Side-chain changes in a minibinder against a nuclear transport factor 2 family protein

The starting design is a 92-residue helical minibinder that lays its second and third helices against its target, a nuclear transport factor 2 family protein. All structures and binding effects described here are computed predictions, not measurements.

Target sequence: MTKLISAIVLPLAFVCEASAQESTEDVLMANLRGVGALDVDQILATYDDEATLITPTKIYSGRDAIRDFYEEFVQEFSQPDITMNSDGMNISGNTALLIWSGESPRNIYEYATETYIVESGKIVRHSFAGKITPKQ

Starting binder sequence: DEDEDDEEEKEKIKSKLKELEELEDKLKKLLKETKDNDELKKIIKRLIFFAKFIIVFFPLGSEEFGEFLEELKKKYKKLRKLFKKAKKKEKE

Folding the sequences together gives this model.
Amino acid sequence: MTKLISAIVLPLAFVCEASAQESTEDVLMANLRGVGALDVDQILATYDDEATLITPTKIYSGRDAIRDFYEEFVQEFSQPDITMNSDGMNISGNTALLIWSGESPRNIYEYATETYIVESGKIVRHSFAGKITPKQ
Amino acid sequence: DEDEDDEEEKEKIKSKLKELEELEDKLKKLLKETKDNDELKKIIKRLIFFAKFIIVFFPLGSEEFGEFLEELKKKYKKLRKLFKKAKKKEKE
Repeated sequence: MTKLISAIVLPLAFVCEASAQESTEDVLMANLRGVGALDVDQILATYDDEATLITPTKIYSGRDAIRDFYEEFVQEFSQPDITMNSDGMNISGNTALLIWSGESPRNIYEYATETYIVESGKIVRHSFAGKITPKQ
Repeated sequence: DEDEDDEEEKEKIKSKLKELEELEDKLKKLLKETKDNDELKKIIKRLIFFAKFIIVFFPLGSEEFGEFLEELKKKYKKLRKLFKKAKKKEKE
């Protein structure tokens, strides 16, 4: 009886780790679908209620605060003359990294990084930083 | 080592990319043609962003690229209906 329990545990542990990375990729893709649609509700659906977004100038604690961040993003990126480049995307376990650059009428994003930590199918922590130059 | 499936796949990818680029161009032209209708301009600008986003963030030949291209096509069809409705109101 005890030998069967031990054998089952080892395969389940391996499946759980692979499932964690696949879940992280699914959450990142769902988030990017919301961003591409410029749909704040769709973006926020990927965040935990108590998620934290950390930027160099402000900490957004909770989904309601993160809404304010994305409403500003949508206003900026709904303007004409937007350029964007994906400079890297990588996922390890429950952590995702996205690197991009771009330009809007309001800012030049020479280099921007985003790190996401995913738990239980939701983003729980999000870090944003980059070299962003305001346009006058 | 090439075969018929590889060449056919390359042509399908080129066709989808061309279709996406043509949709973006159509949207840009429609934006220039839209006068004094801020709501329509907002919709057009959002679809232009979506088209650019698809090209940048989803690999060519991926299932996601194809899915988002079809979503963009559906949104464009709806936009054209709104545009035609706005033009009919101008005649009244």

Binder helix 2 supplies most of the interface. Its Phe49, Phe50 and Phe53 cover a largely nonpolar surface around target Gly36, while its Lys52, Val56 and Phe57 follow the target from Ile82 into the strand carrying Met84 and Ser86. From helix 3, binder Glu67 and Phe68 meet target Arg33. Each variant changes one binder residue in the baseline, meaning the best design so far, and is compared with that baseline.

Variant K52W has much lower predicted affinity than the baseline. Lys52, on binder helix 2, hydrogen-bonds to the backbone of target Ile82, whereas the tryptophan variant cannot be placed reliably on the target. A rigid, bulky ring may be a poor substitute for a flexible chain that can reach the backbone.

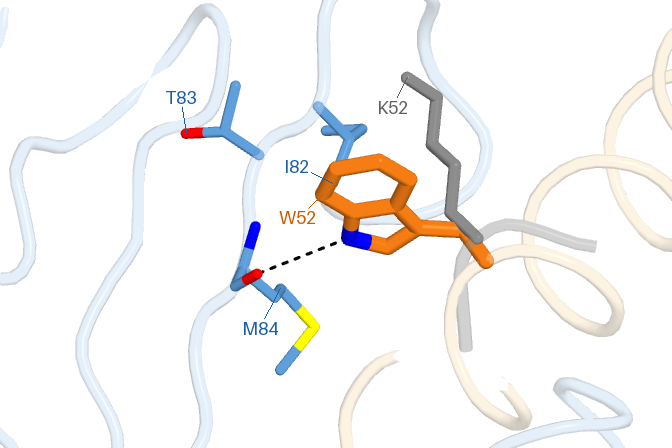
K52W beside target Ile82, Thr83 and Met84, with the old side chain in gray, the new one in orange and target residues in blue. Only one of the repeated predictions is pictured each time, with dashes for its possible hydrogen bonds; the text goes by what most predictions agree on, which may be fewer bonds.

Introducing V56L into the binder lowers its predicted affinity. Val56, a turn further along helix 2, rests against target Met84, Asn85 and Ser86. With leucine the binding mode becomes uncertain, perhaps because the longer side chain crowds this strand.

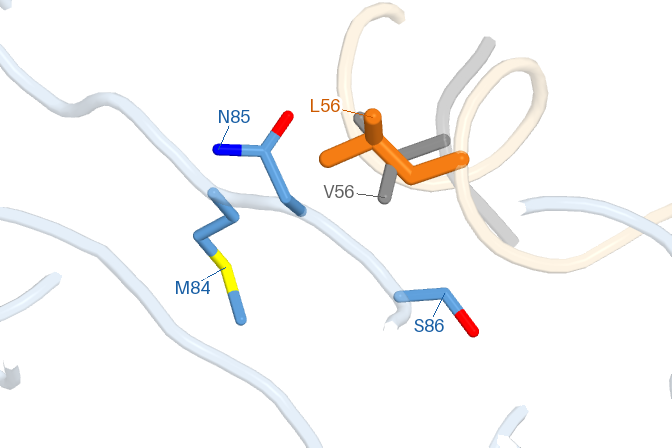
V56L with target Met84, Asn85 and Ser86.

In terms of predicted binding, F53S is a step backward from the baseline. Binder Phe53 reaches from helix 2 to target Leu32, Val35, Gly36 and Met84. The serine variant yields no dependable complex, and a small polar group would presumably leave this hydrophobic patch poorly covered.

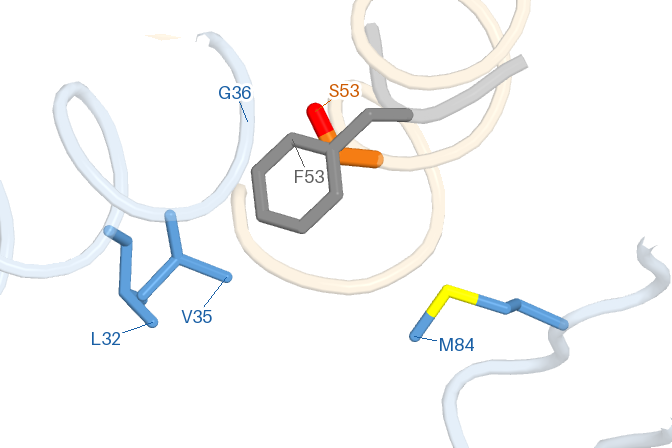
F53S with target Leu32, Val35, Gly36 and Met84.

Relative to the baseline, F53L is predicted to disfavor complex formation. Leucine keeps the position hydrophobic, yet its contacts cannot be assigned with confidence either. Together with the serine result, this suggests that the patch between target Leu32 and Met84 needs the size or flat face of a ring.

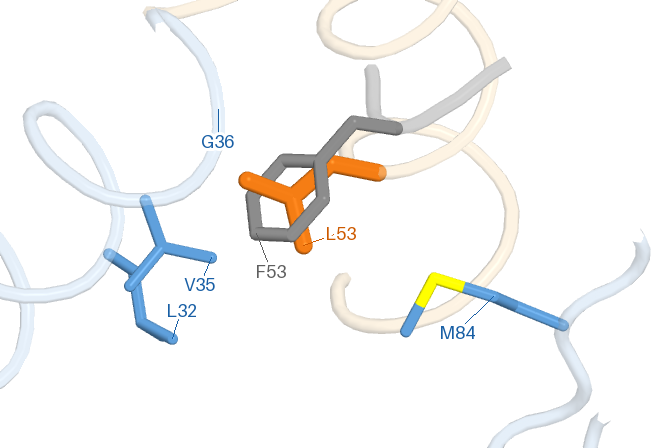
F53L with target Leu32, Val35, Gly36 and Met84.

Variant P59Q has higher predicted affinity than the baseline. Neither residue at this helix 2 position makes lasting contact with the target, and binder Phe57 loses its contact with target Trp100, so the contacts do not explain the gain. Glutamine may steady the helix by restoring the backbone amide hydrogen that proline lacks. P59Q is carried forward.

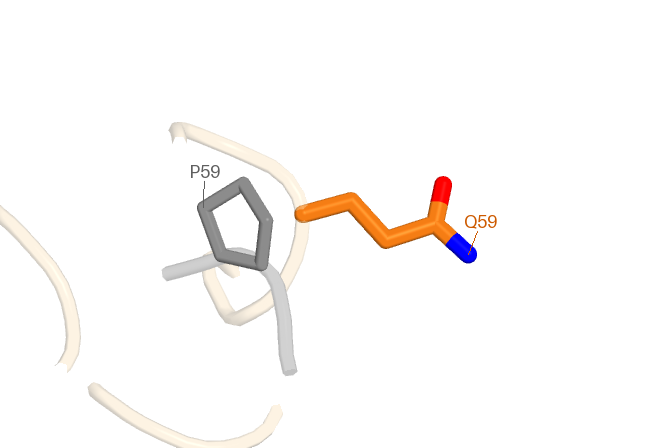
P59Q, with no target residue near enough to be drawn.

Introducing F68E leaves the binder's predicted affinity about the same. On helix 3, Phe68 lies against target Leu32 and Arg33. Glutamate gives up the leucine but stays against the arginine and forms a salt bridge with it, while binder Glu64 and Phe65 also gain contacts there. These interactions plausibly offset the lost hydrophobic packing. The baseline keeps Phe68.

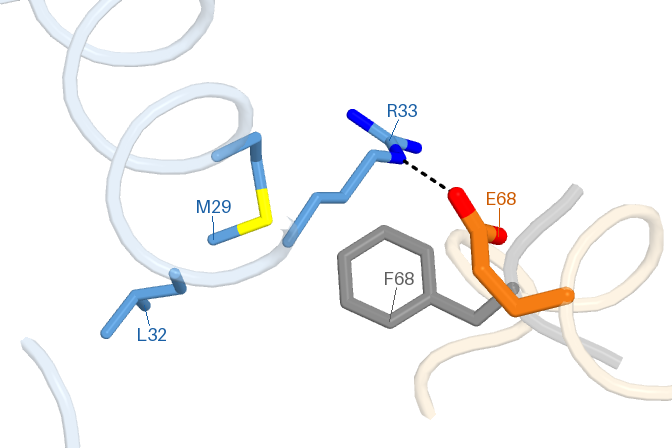
F68E with target Met29, Leu32 and Arg33.

For modelled binding, E71R is neither a gain nor a loss. In the baseline, Glu71 of binder helix 3 touches target Arg33 and forms a salt bridge with it, whereas arginine finds no stable partner. Elsewhere, binder Phe49 gains target Val35 and binder Phe57 gains target Met29 and Arg33, although binder Val56 loses target Ser86. The added packing may compensate for the missing charge pair. The change is not retained.

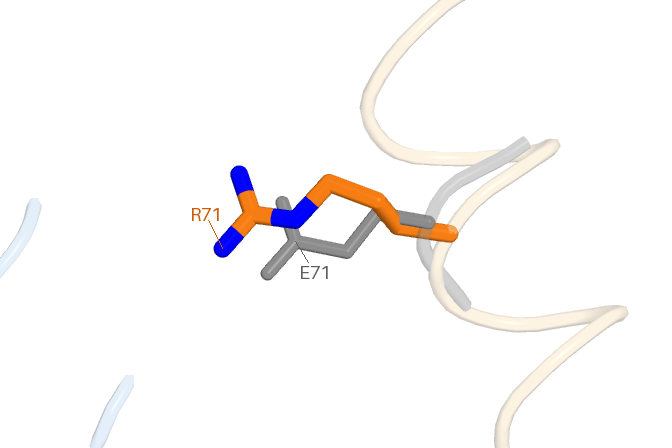
E71R, with the old binder laid onto the new pose and no target residue near enough to be drawn.

Compared with the baseline, F49L is predicted to strongly disfavor complex formation. Phe49, on binder helix 2, sits among target Gly36, Leu38, Phe73, Phe77, Ile82 and Met84. No well-defined arrangement emerges with leucine, which probably cannot fill this broad hydrophobic pocket as the ring does.

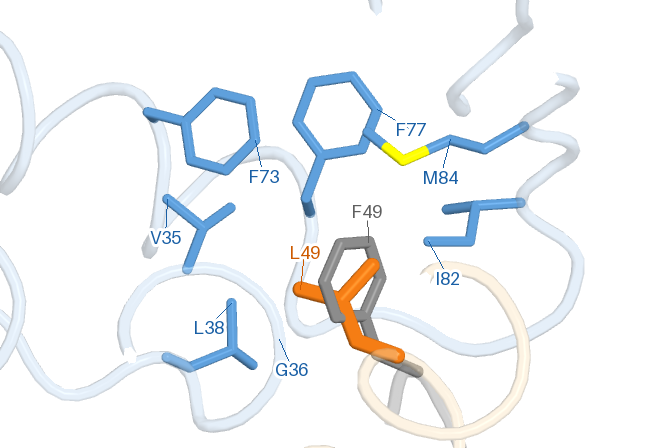
F49L with target Val35, Gly36, Leu38, Phe73, Phe77, Ile82 and Met84.

Variant R46D has lower computed affinity than the baseline. Arg46, on binder helix 2, leans on target Leu38 and hydrogen-bonds to its backbone. Aspartate keeps the packing but loses the bond, as might be expected of a short acidic side chain with no donor group. A new hydrogen bond between binder Glu71 and target Gln42 apparently does not make up the difference.

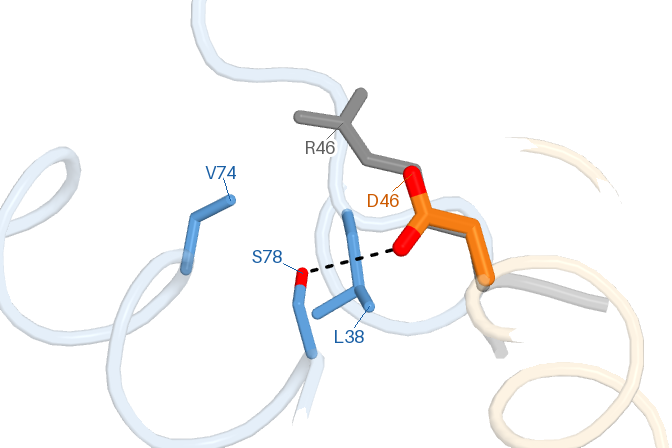
R46D with target Leu38, Val74 and Ser78.

Introducing K52Y sharply lowers the binder's predicted affinity. In this baseline, Lys52 both touches target Ile82 and bonds to its backbone, while the tyrosine variant has no trustworthy bound structure. Tyrosine and tryptophan can both donate a hydrogen bond, so their shared difficulty may lie in their shape or lack of charge.

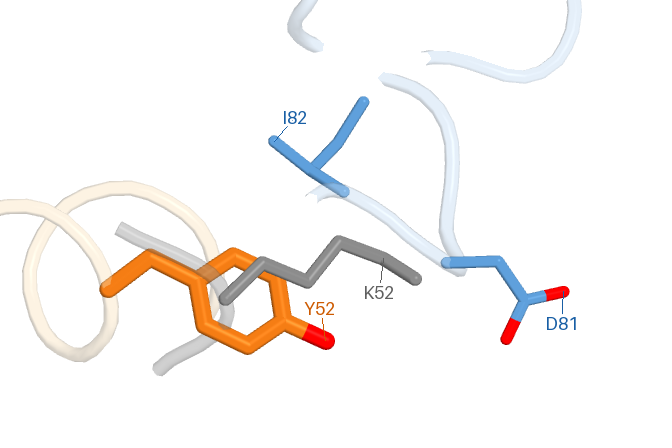
K52Y with target Asp81 and Ile82.

In terms of predicted binding, V56S is an improvement over the baseline. Valine's packing against target Met84, Asn85 and Ser86 gives way to a hydrogen bond between serine and the Met84 backbone. Given the leucine result, this strand seems to suit a small polar neighbor that can engage its main chain better than it suits added hydrophobic bulk. V56S joins P59Q in the baseline.

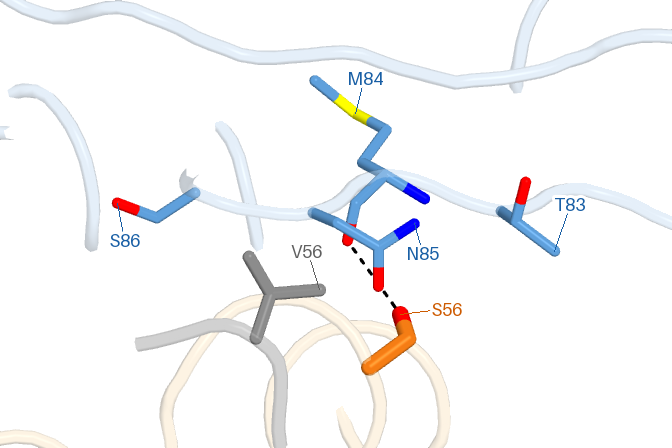
V56S with target Thr83, Met84, Asn85 and Ser86.

Relative to the new baseline, F68I is expected to disfavor complex formation. Binder Phe68 now spans target Met29, Leu32 and Arg33, but isoleucine reaches only the arginine. Binder Phe58 picks up target Met29 and Leu32 and binder Lys45 meets target Pro80, while binder Phe57 loses Leu32. Unlike glutamate, isoleucine offers no salt bridge in exchange for the ring, which may explain the net loss.

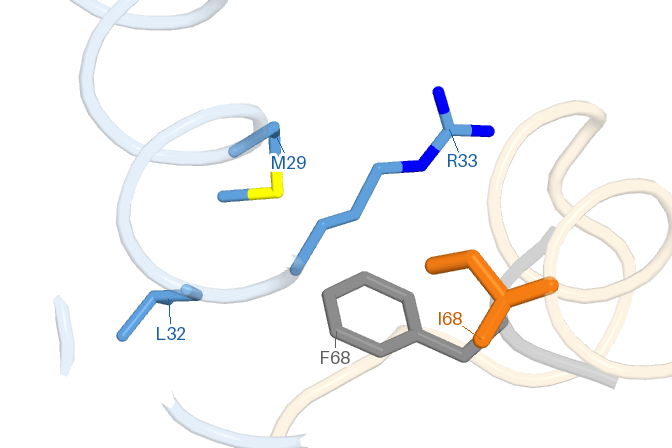
F68I with target Met29, Leu32 and Arg33.

Variant F50I has far lower predicted affinity than the baseline. Phe50, on binder helix 2, lies over target Gly36, and with isoleucine the binder's placement is unresolved. Glycine leaves the target helix's backbone exposed, and a flat ring may cover that surface better than a branched side chain.

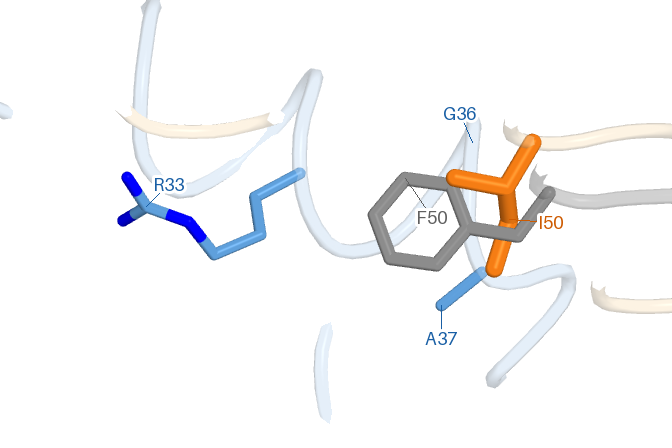
F50I with target Arg33, Gly36 and Ala37.

Introducing F57N greatly lowers the binder's computed affinity. From helix 2, Phe57 contacts target Leu32, Ser86 and Leu98. Asparagine instead hydrogen-bonds to the backbone of target Met84 and Ser86 and rests against Asn85 and Ser86. Binder Lys75 also gains target Ala37, while binder Phe68 loses target Met29. The new polar bonds appear to be a poor trade for covering the target's leucines.

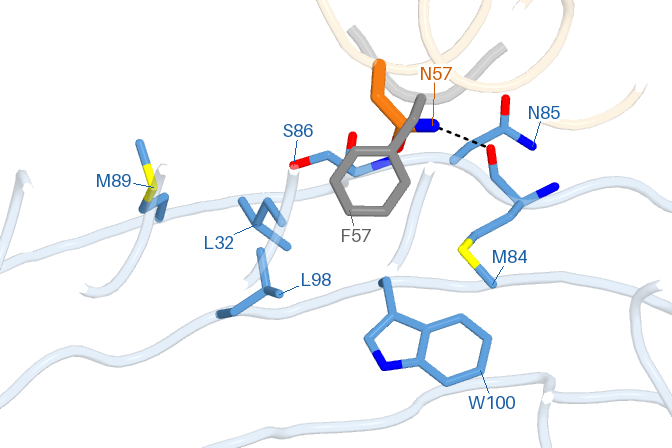
F57N with target Leu32, Met84, Asn85, Ser86, Met89, Leu98 and Trp100.

For predicted binding, K75R is neither an advance nor a setback. Lys75, on binder helix 3, has no consistent target contact, whereas arginine touches target Ala37, forms a salt bridge with Asp39 and hydrogen-bonds to Gln42. Binder Phe58 gains target Met29, and binder Phe57 loses target Leu32. The polar contacts may only repay the cost of ordering and desolvating the arginine. The baseline keeps Lys75.

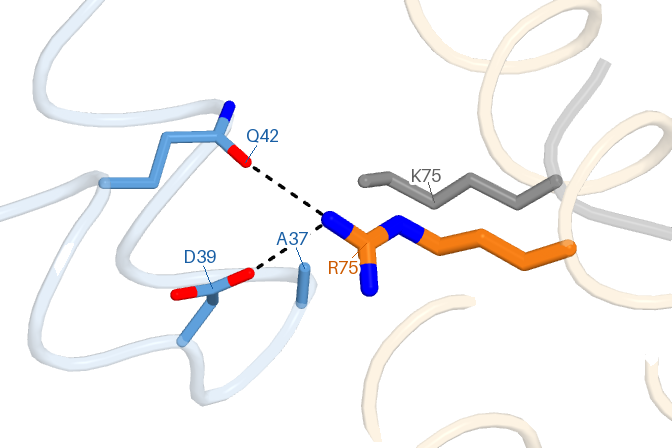
K75R with target Ala37, Asp39 and Gln42.

Against the baseline, E71Y is predicted to strongly disfavor complex formation. The salt bridge to target Arg33 disappears, tyrosine holds no contact in its place, and the binder shifts on the target. Binder Phe68 comes away from target Met29, Leu32 and Arg33, while binder Lys45 and Phe58 reach target Ser78 and Met29, respectively. The loss may reflect a wider loosening of helix 3 from the target.

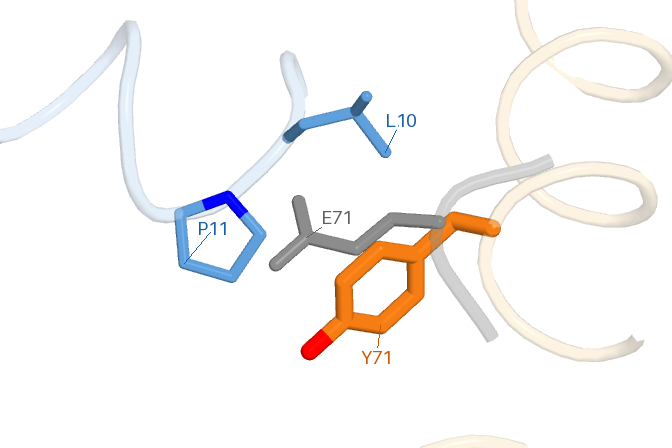
E71Y with target Leu10 and Pro11, the old binder laid onto the new pose.

Variant F68Y has lower modelled affinity than the baseline. Tyrosine stays against target Arg33 and hydrogen-bonds to the backbone of target Met29, but loses phenylalanine's packing with Met29 and Leu32. Binder Phe57 also loses target Leu98. Satisfying the hydroxyl may draw the ring off its hydrophobic seat, without the charge pairing available to glutamate.

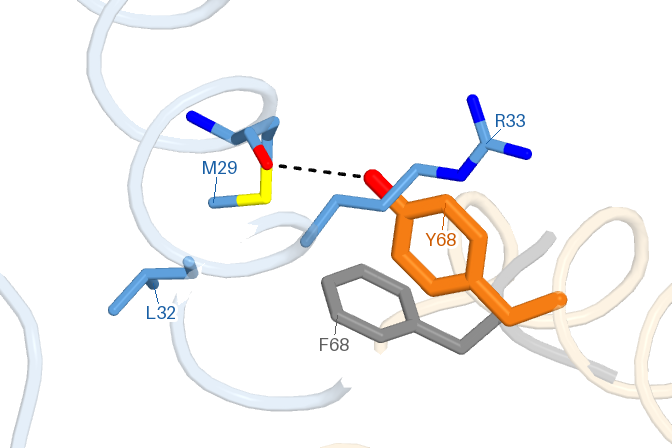
F68Y with target Met29, Leu32 and Arg33.

Introducing E71H sharply reduces the binder's predicted affinity. Histidine loses glutamate's packing and salt bridge with target Arg33 and establishes nothing lasting instead. Because arginine at this position loses the same contacts with little effect, the salt bridge cannot be the whole explanation. The difference may be that histidine brings no compensating contacts elsewhere.

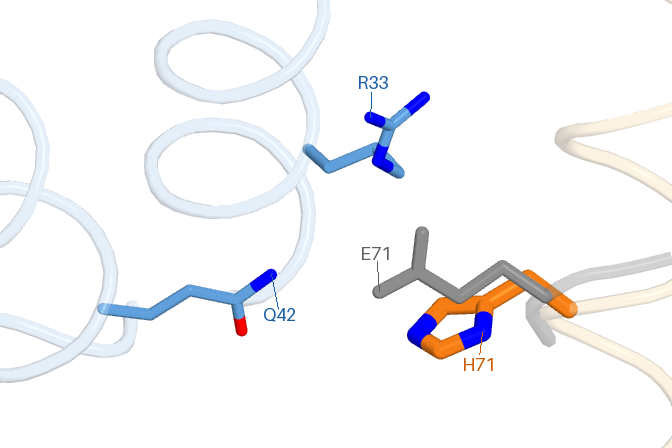
E71H with target Arg33 and Gln42.

In terms of predicted binding, R46K is an improvement over the baseline. Here binder Arg46 still touches target Leu38 but no longer shows its earlier backbone hydrogen bond, and lysine makes both contacts. Together with the aspartate result, this suggests a preference for a flexible, positively charged donor that fits against the target loop. R46K is carried forward.

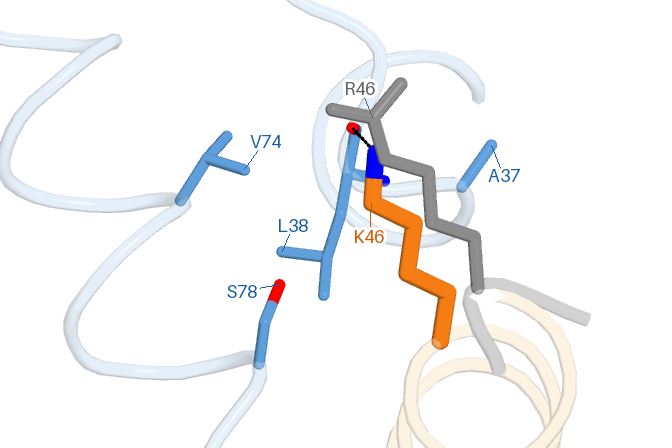
R46K with target Ala37, Leu38, Val74 and Ser78.

The best design overall combines R46K, V56S and P59Q. It is predicted to bind far better than the starting design, and its interface is modelled with confidence.

Final binder sequence: DEDEDDEEEKEKIKSKLKELEELEDKLKKLLKETKDNDELKKIIKKLIFFAKFIISFFQLGSEEFGEFLEELKKKYKKLRKLFKKAKKKEKE

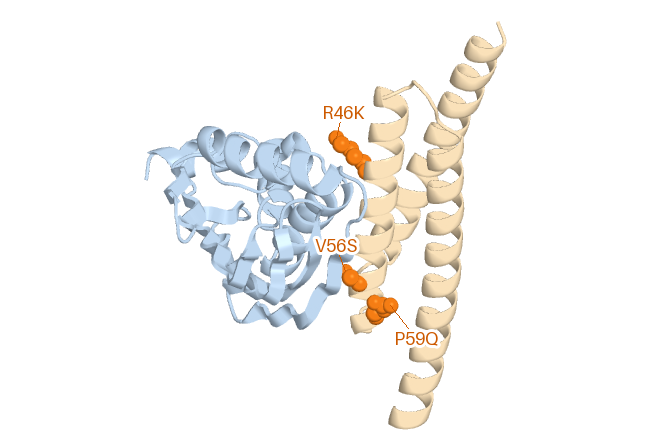
The whole final complex, with the target in pale blue, the binder in pale orange and side chains that differ from the start as orange spheres.

Against this target, the predictions favor an aromatic core on binder helix 2. Binder Phe49 fills the pocket lined by target Leu38, Phe77, Ile82 and Met84, binder Phe50 and Phe53 cover the surface around target Gly36, and binder Phe57 reaches target Leu32 and Leu98. Every replacement tried for these rings, whether aliphatic or polar, weakens predicted binding.

Around that core, the predictions favor side chains able to engage the target's loops and strand. Lysine suits binder position 46, where it bonds to the backbone of target Leu38, and position 52, where it lies against target Ile82. Serine suits position 56, and in the final model it touches target Asn85 and hydrogen-bonds to Ser86. Glutamine is preferred to proline at binder position 59, possibly for the sake of the helix. Aspartate at 46, aromatic rings at 52 and extra bulk at 56 are disfavored.

On binder helix 3, the favored design surrounds target Arg33 with salt bridges from Glu67 and Glu71 and with the ring of Phe68, which also covers target Met29 and Leu32. Glutamate at binder position 68 and arginine at 71 or 75 are each tolerated without predicted gain, so a new salt bridge need not mean a better design. The predictions argue against isoleucine or tyrosine at 68, and strongly against tyrosine or histidine at 71.